Student: The target is an anti-sigma factor antagonist from Actinomycetes, possibly just one domain: MDSIDGLSPTVRDSKDVPGSGLTIAADRTGGLVVLTVRGSIDILTVPQLADAVREAMSGVPAALIIDITAVDFLSSAGMAALVTAHENIAPTSRFGVVADGPATARPMRLVGLDETITIYSTVDEAAVEFAEERDDPYSA

The starting binder is this minibinder: DHELAREFFKAFVKLVRLLNSGSSEEVIEAAEEFKELLEDLKEEIKRESDDDDDDDDEDDDDKDFFEIFMRDAEEFLADLYRLLGADRDQ

The two are predicted to dock like this:
């Protein structure tokens, strides 16, 4: 079995990315998927995040949350990847990002990302809003 | 200020989107737009730095962010042009 296929000298399994500072855990409860992200989101790790979103969307959940409160560094490539995630998720599912603090939420607001993606302070805040939107057909 | 940074980021997002699904021609056009906005942002930050010795630091956190952001974007552009050059050489 070839351990090196194609052009890229990638790791043998997707679970190990040399030099990667990114860890992603998925928690599925009911129709909600929460991706808890730790470490750095940059051009080297964006493919990991994109893969995790693609896997989470295979079941077409009612909602997907990307929780980046434990992210230490969010680059311009990382913010672009969040926009791409929104474009892939929003047609079928509710989407939000949980971010708080100067490493994540502030950069997102400075570049205007909050105009496209709703930023929540906690996962519970996002989950409550998703439930209210489904149960409130009459808004005044 | 913030409006130029927002337009710069929108151009960057468009460029990243086109890398995944766009033609080489579309990528090149988006890269040129992004590069022009990067140069405009660099001039804006330089213009602010050329004011008198200003010890007021209330906006300096934003300047630090933009400097890091621009360096990250310049590295991305360099990688992109390298890939486009390799594609053309093939």
């Amino acid at each position: 079995m070839d351990s090196i296929d194609g052009l890229s000298p990638t790791v043998r399994d997707s679970k190990d990315v040399p030099g990667s500072g990114l860890t992603i855990a998925a928690d599925r409860t009911g129709g909600l998927v929460v991706l808890t992200v730790r470490g750095s989101i940059d051009i080297l790790t964006v493919p990991q995040l994109a893969d995790a979103v693609r896997e989470a969307m295979s079941g077409v959940p009612a909602a997907l949350i990307i929780d980046i409160t434990a992210v230490d560094f969010l680059s311009s490539a990382g913010m672009a990847a969040l926009v791409t995630a929104h474009e892939n998720i929003a047609p079928t599912s509710r989407f939000g990002v949980v971010a708080d603090g100067p490493a994540t939420a502030r950069p997102m607001r400075l570049v205007g990302l909050d105009e496209t993606i709703t930023i929540y302070s906690t996962v519970d805040e996002a989950a409550v809003e998703f439930a209210e939107e489904r149960d409130d057909p009459y808004s005044a | 200020d913030h409006e130029l940074a927002r337009e710069f980021f929108k151009a960057f997002v468009k460029l990243v989107r086109l890398l995944n699904s766009g033609s080489s021609e579309e990528v090149i056009e988006a890269a040129e737009e992004f590069k022009e906005l990067l140069e405009d942002l660099k001039e804006e930050i330089k213009r602010e730095s050329d004011d008198d010795d200003d010890d007021d630091d209330e906006d300096d956190d934003d300047k630090d962010f933009f400097e890091i952001f621009m360096r990250d974007a310049e590295e991305f552009l360099a990688d992109l042009y390298r890939l486009l050059g390799a594609d053309r050489d093939q």

Tutor: Every structure and outcome here comes from computer prediction, not from measurement.

Student: Gain, loss or no change in predicted binding from F12L/D61T, in the binder's first and third helices? The parent has no reliable pose, so their contacts are unknown.

Tutor: Essentially no change. The placement is still uncertain, and we keep the parent.

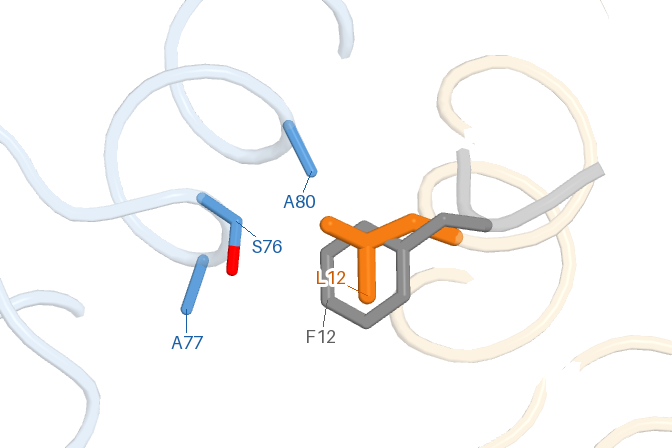
F12L near target S76, A77 and A80, with the old side chain gray, the new one orange and target residues blue. Each close-up shows one of several predicted models, with close polar atoms joined by dashes; a bond that most other predictions lack is treated as absent in the text.

Student: Is R17Y/D72A, again in helices one and three, bad news for binding?

Tutor: Yes, predicted binding suffers. Two charges are gone, but without a trustworthy pose I can't say which matters.

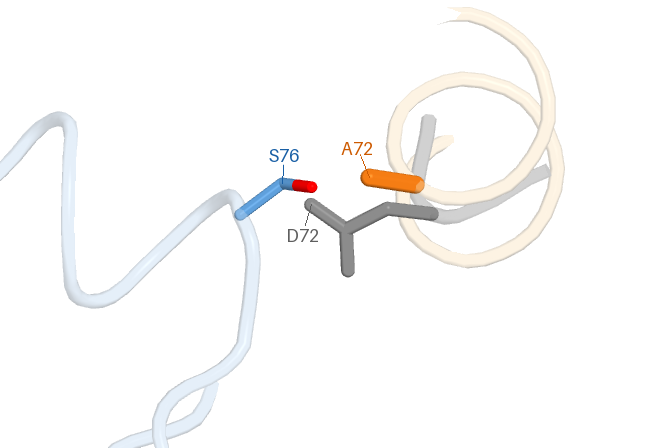
D72A near target S76, with the old binder overlaid on the new pose.

Student: True or false: F9L, in helix one, would boost predicted affinity.

Tutor: False; it goes down. Leucine is smaller than phenylalanine, but no dependable contacts explain the drop.

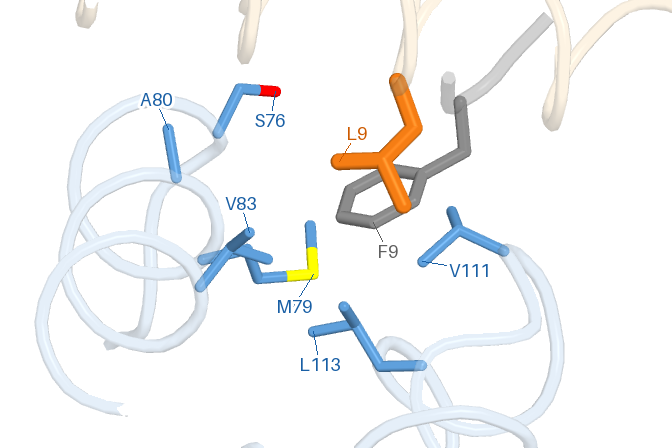
F9L near target M79, V83, V111 and L113.

Student: Gain, loss or no change from R6E/R17Y, replacing two helix-one arginines?

Tutor: A predicted loss, with the pose still unsettled. Both designs containing R17Y fall behind, though neither isolates it.

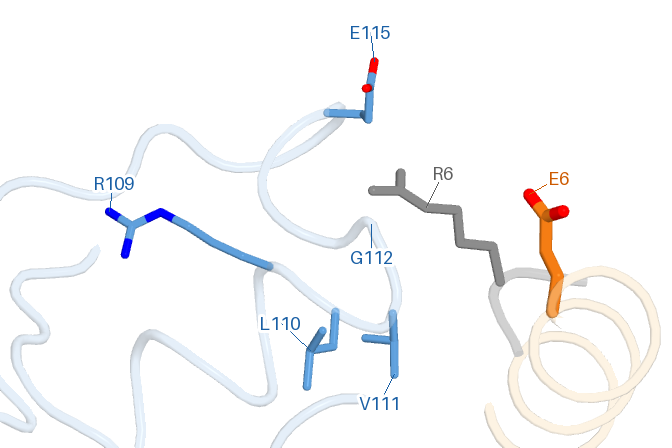
R6E near target R109, V111, G112 and E115.

Student: Is trimming three side chains with R6G/F9A/F69N bad news?

Tutor: No, the prediction is about neutral, so the parent stays. Binder A9 rests on target G112, N69 grazes target P107, and G6 finds no lasting partner.

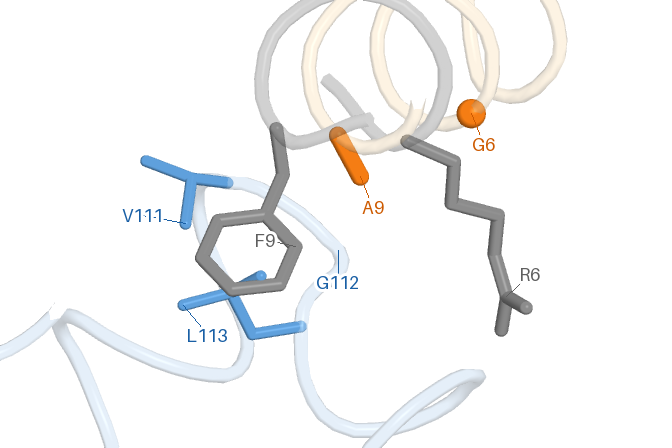
F9A and R6G near target V111, G112 and L113, with the old binder overlaid on the new pose.

Student: True or false: D61Y/F65W, putting large rings in helix three, would raise affinity.

Tutor: False; predicted affinity stays about level. The extra bulk yields no settled pose.

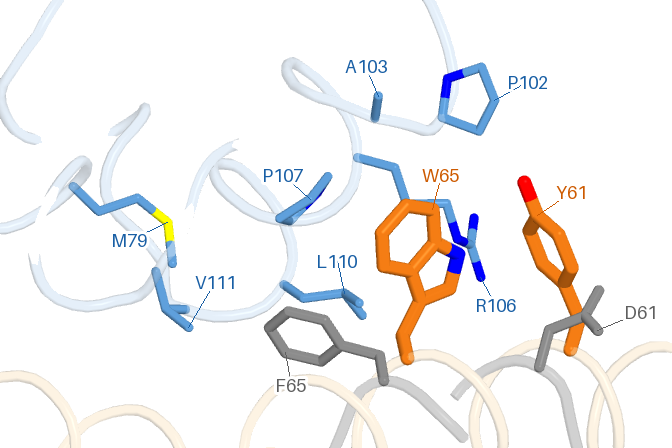
F65W and D61Y near target R106, P107 and L110.

Student: Gain, loss or no change from F65L alone? Binder F65's contacts are still unknown.

Tutor: A predicted gain, and this becomes the parent. L65 nestles against target R106, P107 and L110. Leucine probably fits this largely nonpolar patch better than a rigid ring.

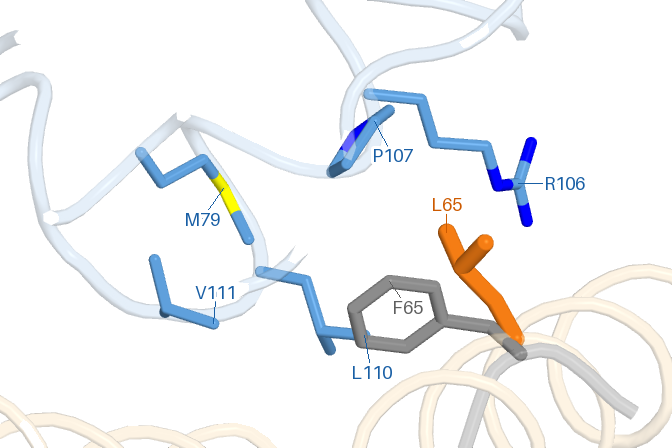
F65L near target R106, P107 and L110.

Student: In helix three, binder F69 lies against target M79, P107, L110 and V111, and its backbone hydrogen-bonds to target S76. Is F69G bad news?

Tutor: Yes, predicted binding suffers badly, and the pose becomes unreliable. Glycine likely leaves that greasy surface uncovered and may loosen the helix.

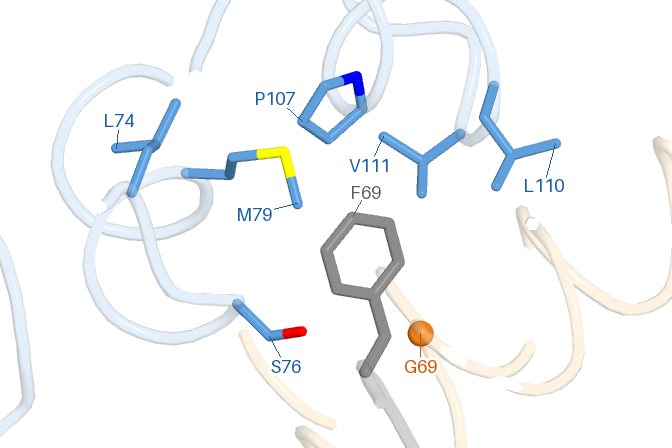
F69G near target S76, M79, P107, L110 and V111.

Student: Binder R17 forms a salt bridge with target E87, L65 sits on its patch, and D72 hydrogen-bonds to target S76's backbone. True or false: R17A/L65P/D72E would boost affinity.

Tutor: False; predicted affinity plunges, and no dependable pose remains. Proline disrupts helices and alanine cannot form a salt bridge, but the swaps' effects can't be separated.

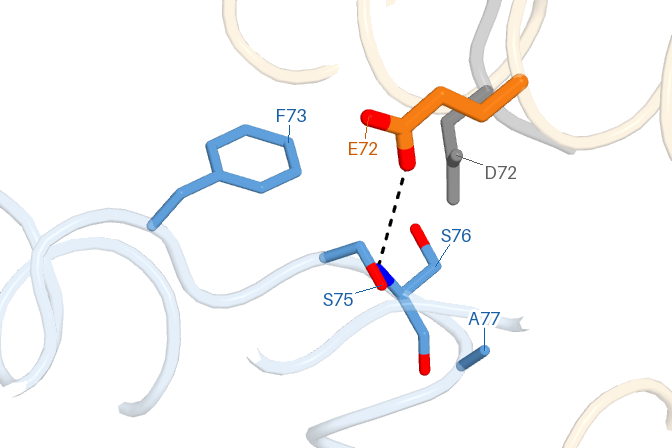
D72E near target F73, S75, S76 and A77.

Student: In helix one, binder H2 touches target L110, while F9 covers target M79, A80, V83, V111 and L113. Gain, loss or no change from H2G/F9M?

Tutor: A predicted loss. G2 only brushes target E115, and M9 merely skims target M79, V83 and V111. Thinner packing is a plausible cause, and F9L's earlier drop also suggests the ring matters.

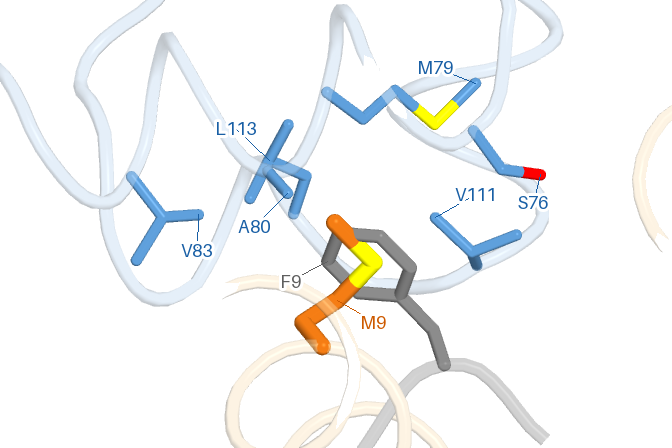
F9M near target M79, A80, V83, V111 and L113.

Student: Binder F12 lies on target S76, A77 and A80, F69 on the patch around target M79, and helix three's F76 on target I43. Is F12W/F69Y/F76M bad news?

Tutor: Yes, modelled binding weakens. W12 reaches target I43 and bonds to target S76's backbone, but leaves A80. Y69 bonds to target L74's backbone but gives up L110 and V111. M76 touches target D42, I43 and A77. The new contacts apparently don't repay those lost.

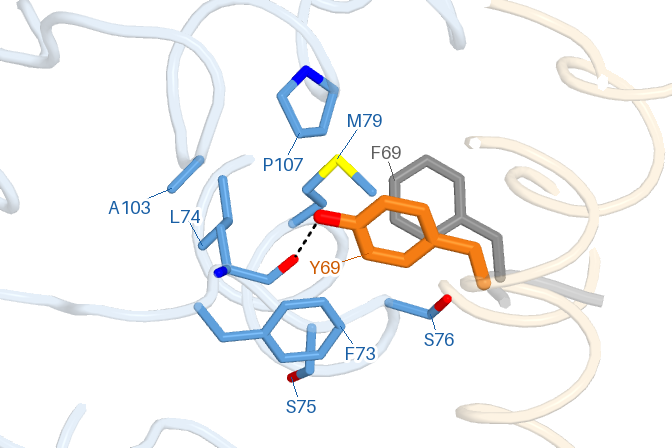
F69Y near target F73, L74, S75, S76, M79 and P107.

Student: Binder R6 touches target V111 and G112 and pairs with E115; R17 pairs with target E87; F69 is as before. True or false: R6K/R17Q/F69I would boost affinity.

Tutor: True, predicted affinity goes up, giving a new parent. K6 keeps the salt bridge and also packs against target E115. Q17 hydrogen-bonds to target E87. I69 retains the backbone bond to target S76 and touches target M79 and P107. Each preserves useful chemistry in a smaller side chain, which may improve the fit, but none earns the credit alone.

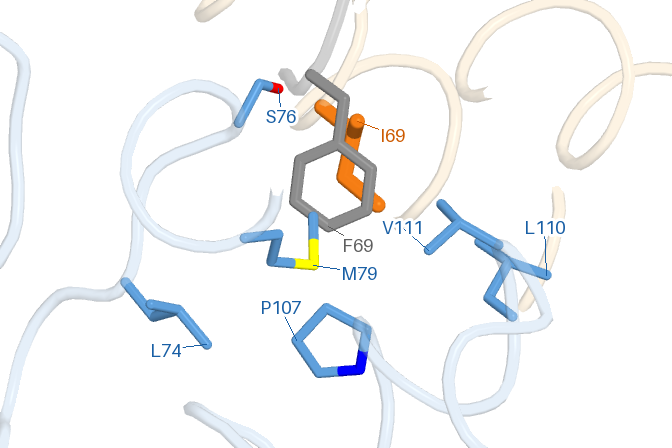
F69I near target S76, M79, P107, L110 and V111.

Student: Binder I69 has those contacts, and D72 touches target S75 while bonding to S76's backbone. Gain, loss or no change from I69Y/D72L?

Tutor: A large predicted loss. The binder shifts, both new residues land on target L110, and binder D62 loses its salt bridge to target R106. Leucine cannot replace aspartate's hydrogen bond, and tyrosine may be too bulky.

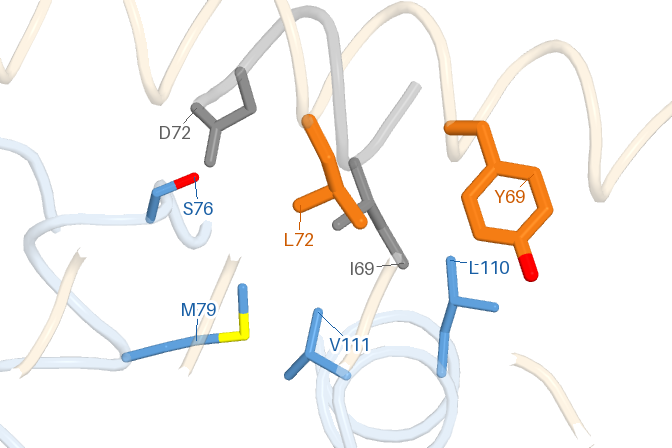
D72L and I69Y near target S76, M79, L110 and V111, with the old binder overlaid on the new pose.

Student: In helix one, binder A5 sits against target L110 and V111. Is A5V bad news?

Tutor: Yes, predicted binding suffers. V5 keeps only V111, binder H2 leaves target L110, and binder F9 leaves target A80 and V83. Some contacts form elsewhere, but the branched side chain may nudge the helix out of place.

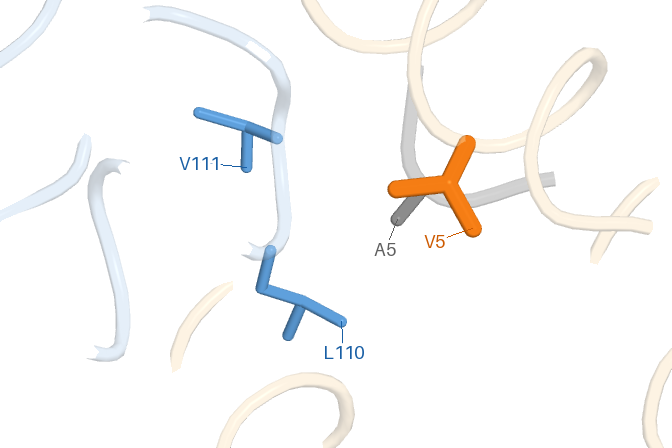
A5V near target L110 and V111.

Student: Binder F12 still covers target S76, A77 and A80, Q17 bonds to target E87, and L65 touches target R106, P107 and L110. True or false: F12Q/Q17K/L65V would boost affinity.

Tutor: False; predicted affinity falls sharply. Q12 hydrogen-bonds to target S76 and K17 pairs with target E87, but Q12 abandons both alanines and V65 no longer reaches target R106. Lost packing probably outweighs the polar gains.

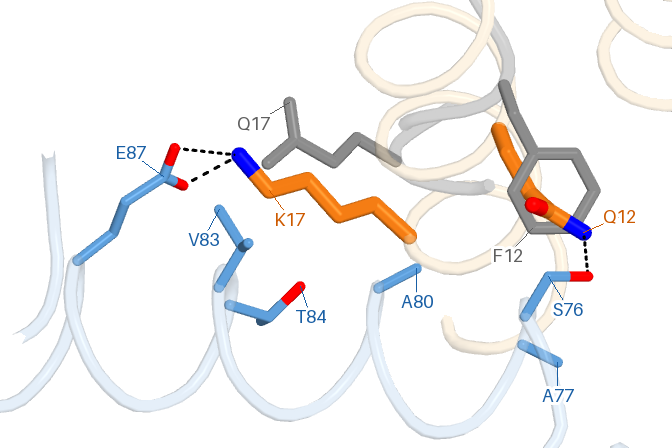
F12Q and Q17K near target S76, A77, A80, T84 and E87.

Student: Gain, loss or no change from F12M alone, on that same serine and those alanines?

Tutor: A large predicted loss. M12 keeps target S76 and A77 but misses A80, and binder I69 loses its backbone bond to target S76. A flat ring seems to cover these small residues better than a flexible chain.

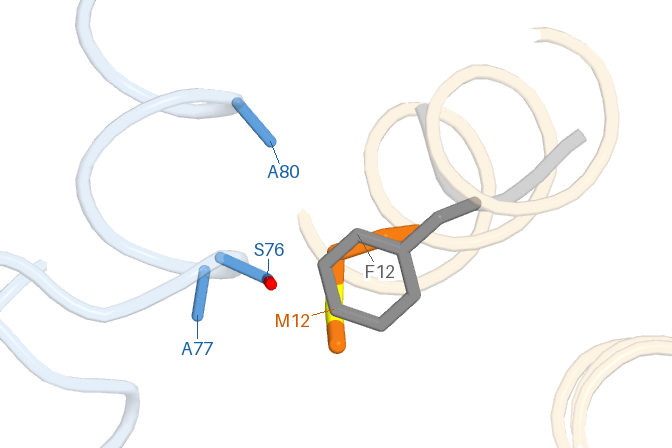
F12M near target S76, A77 and A80.

Student: In helix three, binder F66 just grazes target L110, and binder D79 grazes target I43. Is F66I/D79I bad news?

Tutor: No, good news: predicted binding rises, and both swaps stay. I66 remains marginal, while I79 now packs against target I43. Offering that greasy residue a nonpolar partner instead of a charge is the likeliest reason, though neither swap appears alone.

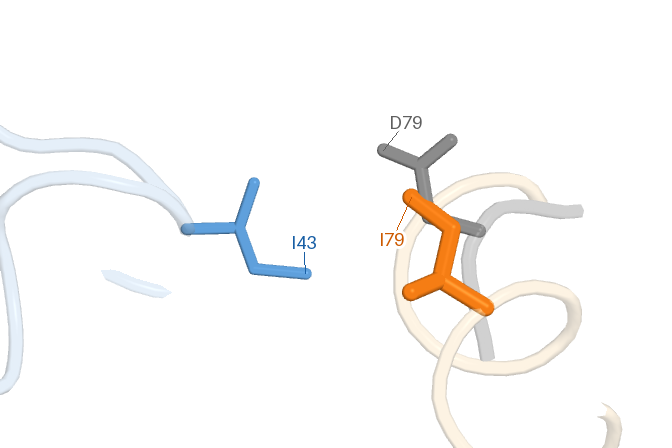
D79I near target I43.

Student: Which design comes out best overall?

Tutor: That one, carrying R6K/R17Q/F65L/F66I/F69I/D79I. It has a confidently modelled interface and is predicted to bind far better than the start: DHELAKEFFKAFVKLVQLLNSGSSEEVIEAAEEFKELLEDLKEEIKRESDDDDDDDDEDDDDKDLIEIIMRDAEEFLAILYRLLGADRDQ

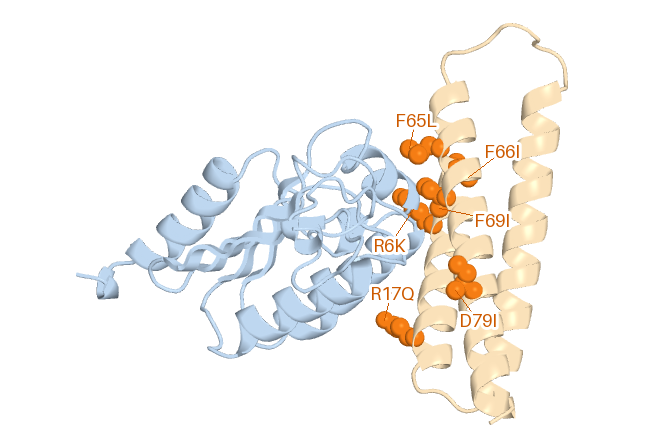
The whole final complex, with the target pale blue, the binder pale orange and side chains that differ from the start as orange spheres.

Student: What does this target want from a binder?

Tutor: The predictions favor a nonpolar core spread across two binder helices. In helix one, that means phenylalanine at 9, against target M79, V111 and L113, phenylalanine at 12, over target S76, and V13 on target A80 and V83. In helix three, they favor leucine at 65 and isoleucine at 69 around target P107, with F76 and I79 on target I43.

Around that core, they favor polar partners: binder K6 for target E115, Q17 for target T84 and E87, and D62 for target R106.

They disfavor valine at binder position 5, leucine or methionine at 9, methionine at 12 and glycine at 69. Proline or valine at 65, tyrosine at 17 or 69, and replacing D72 also look risky, though those swaps appear only in combinations.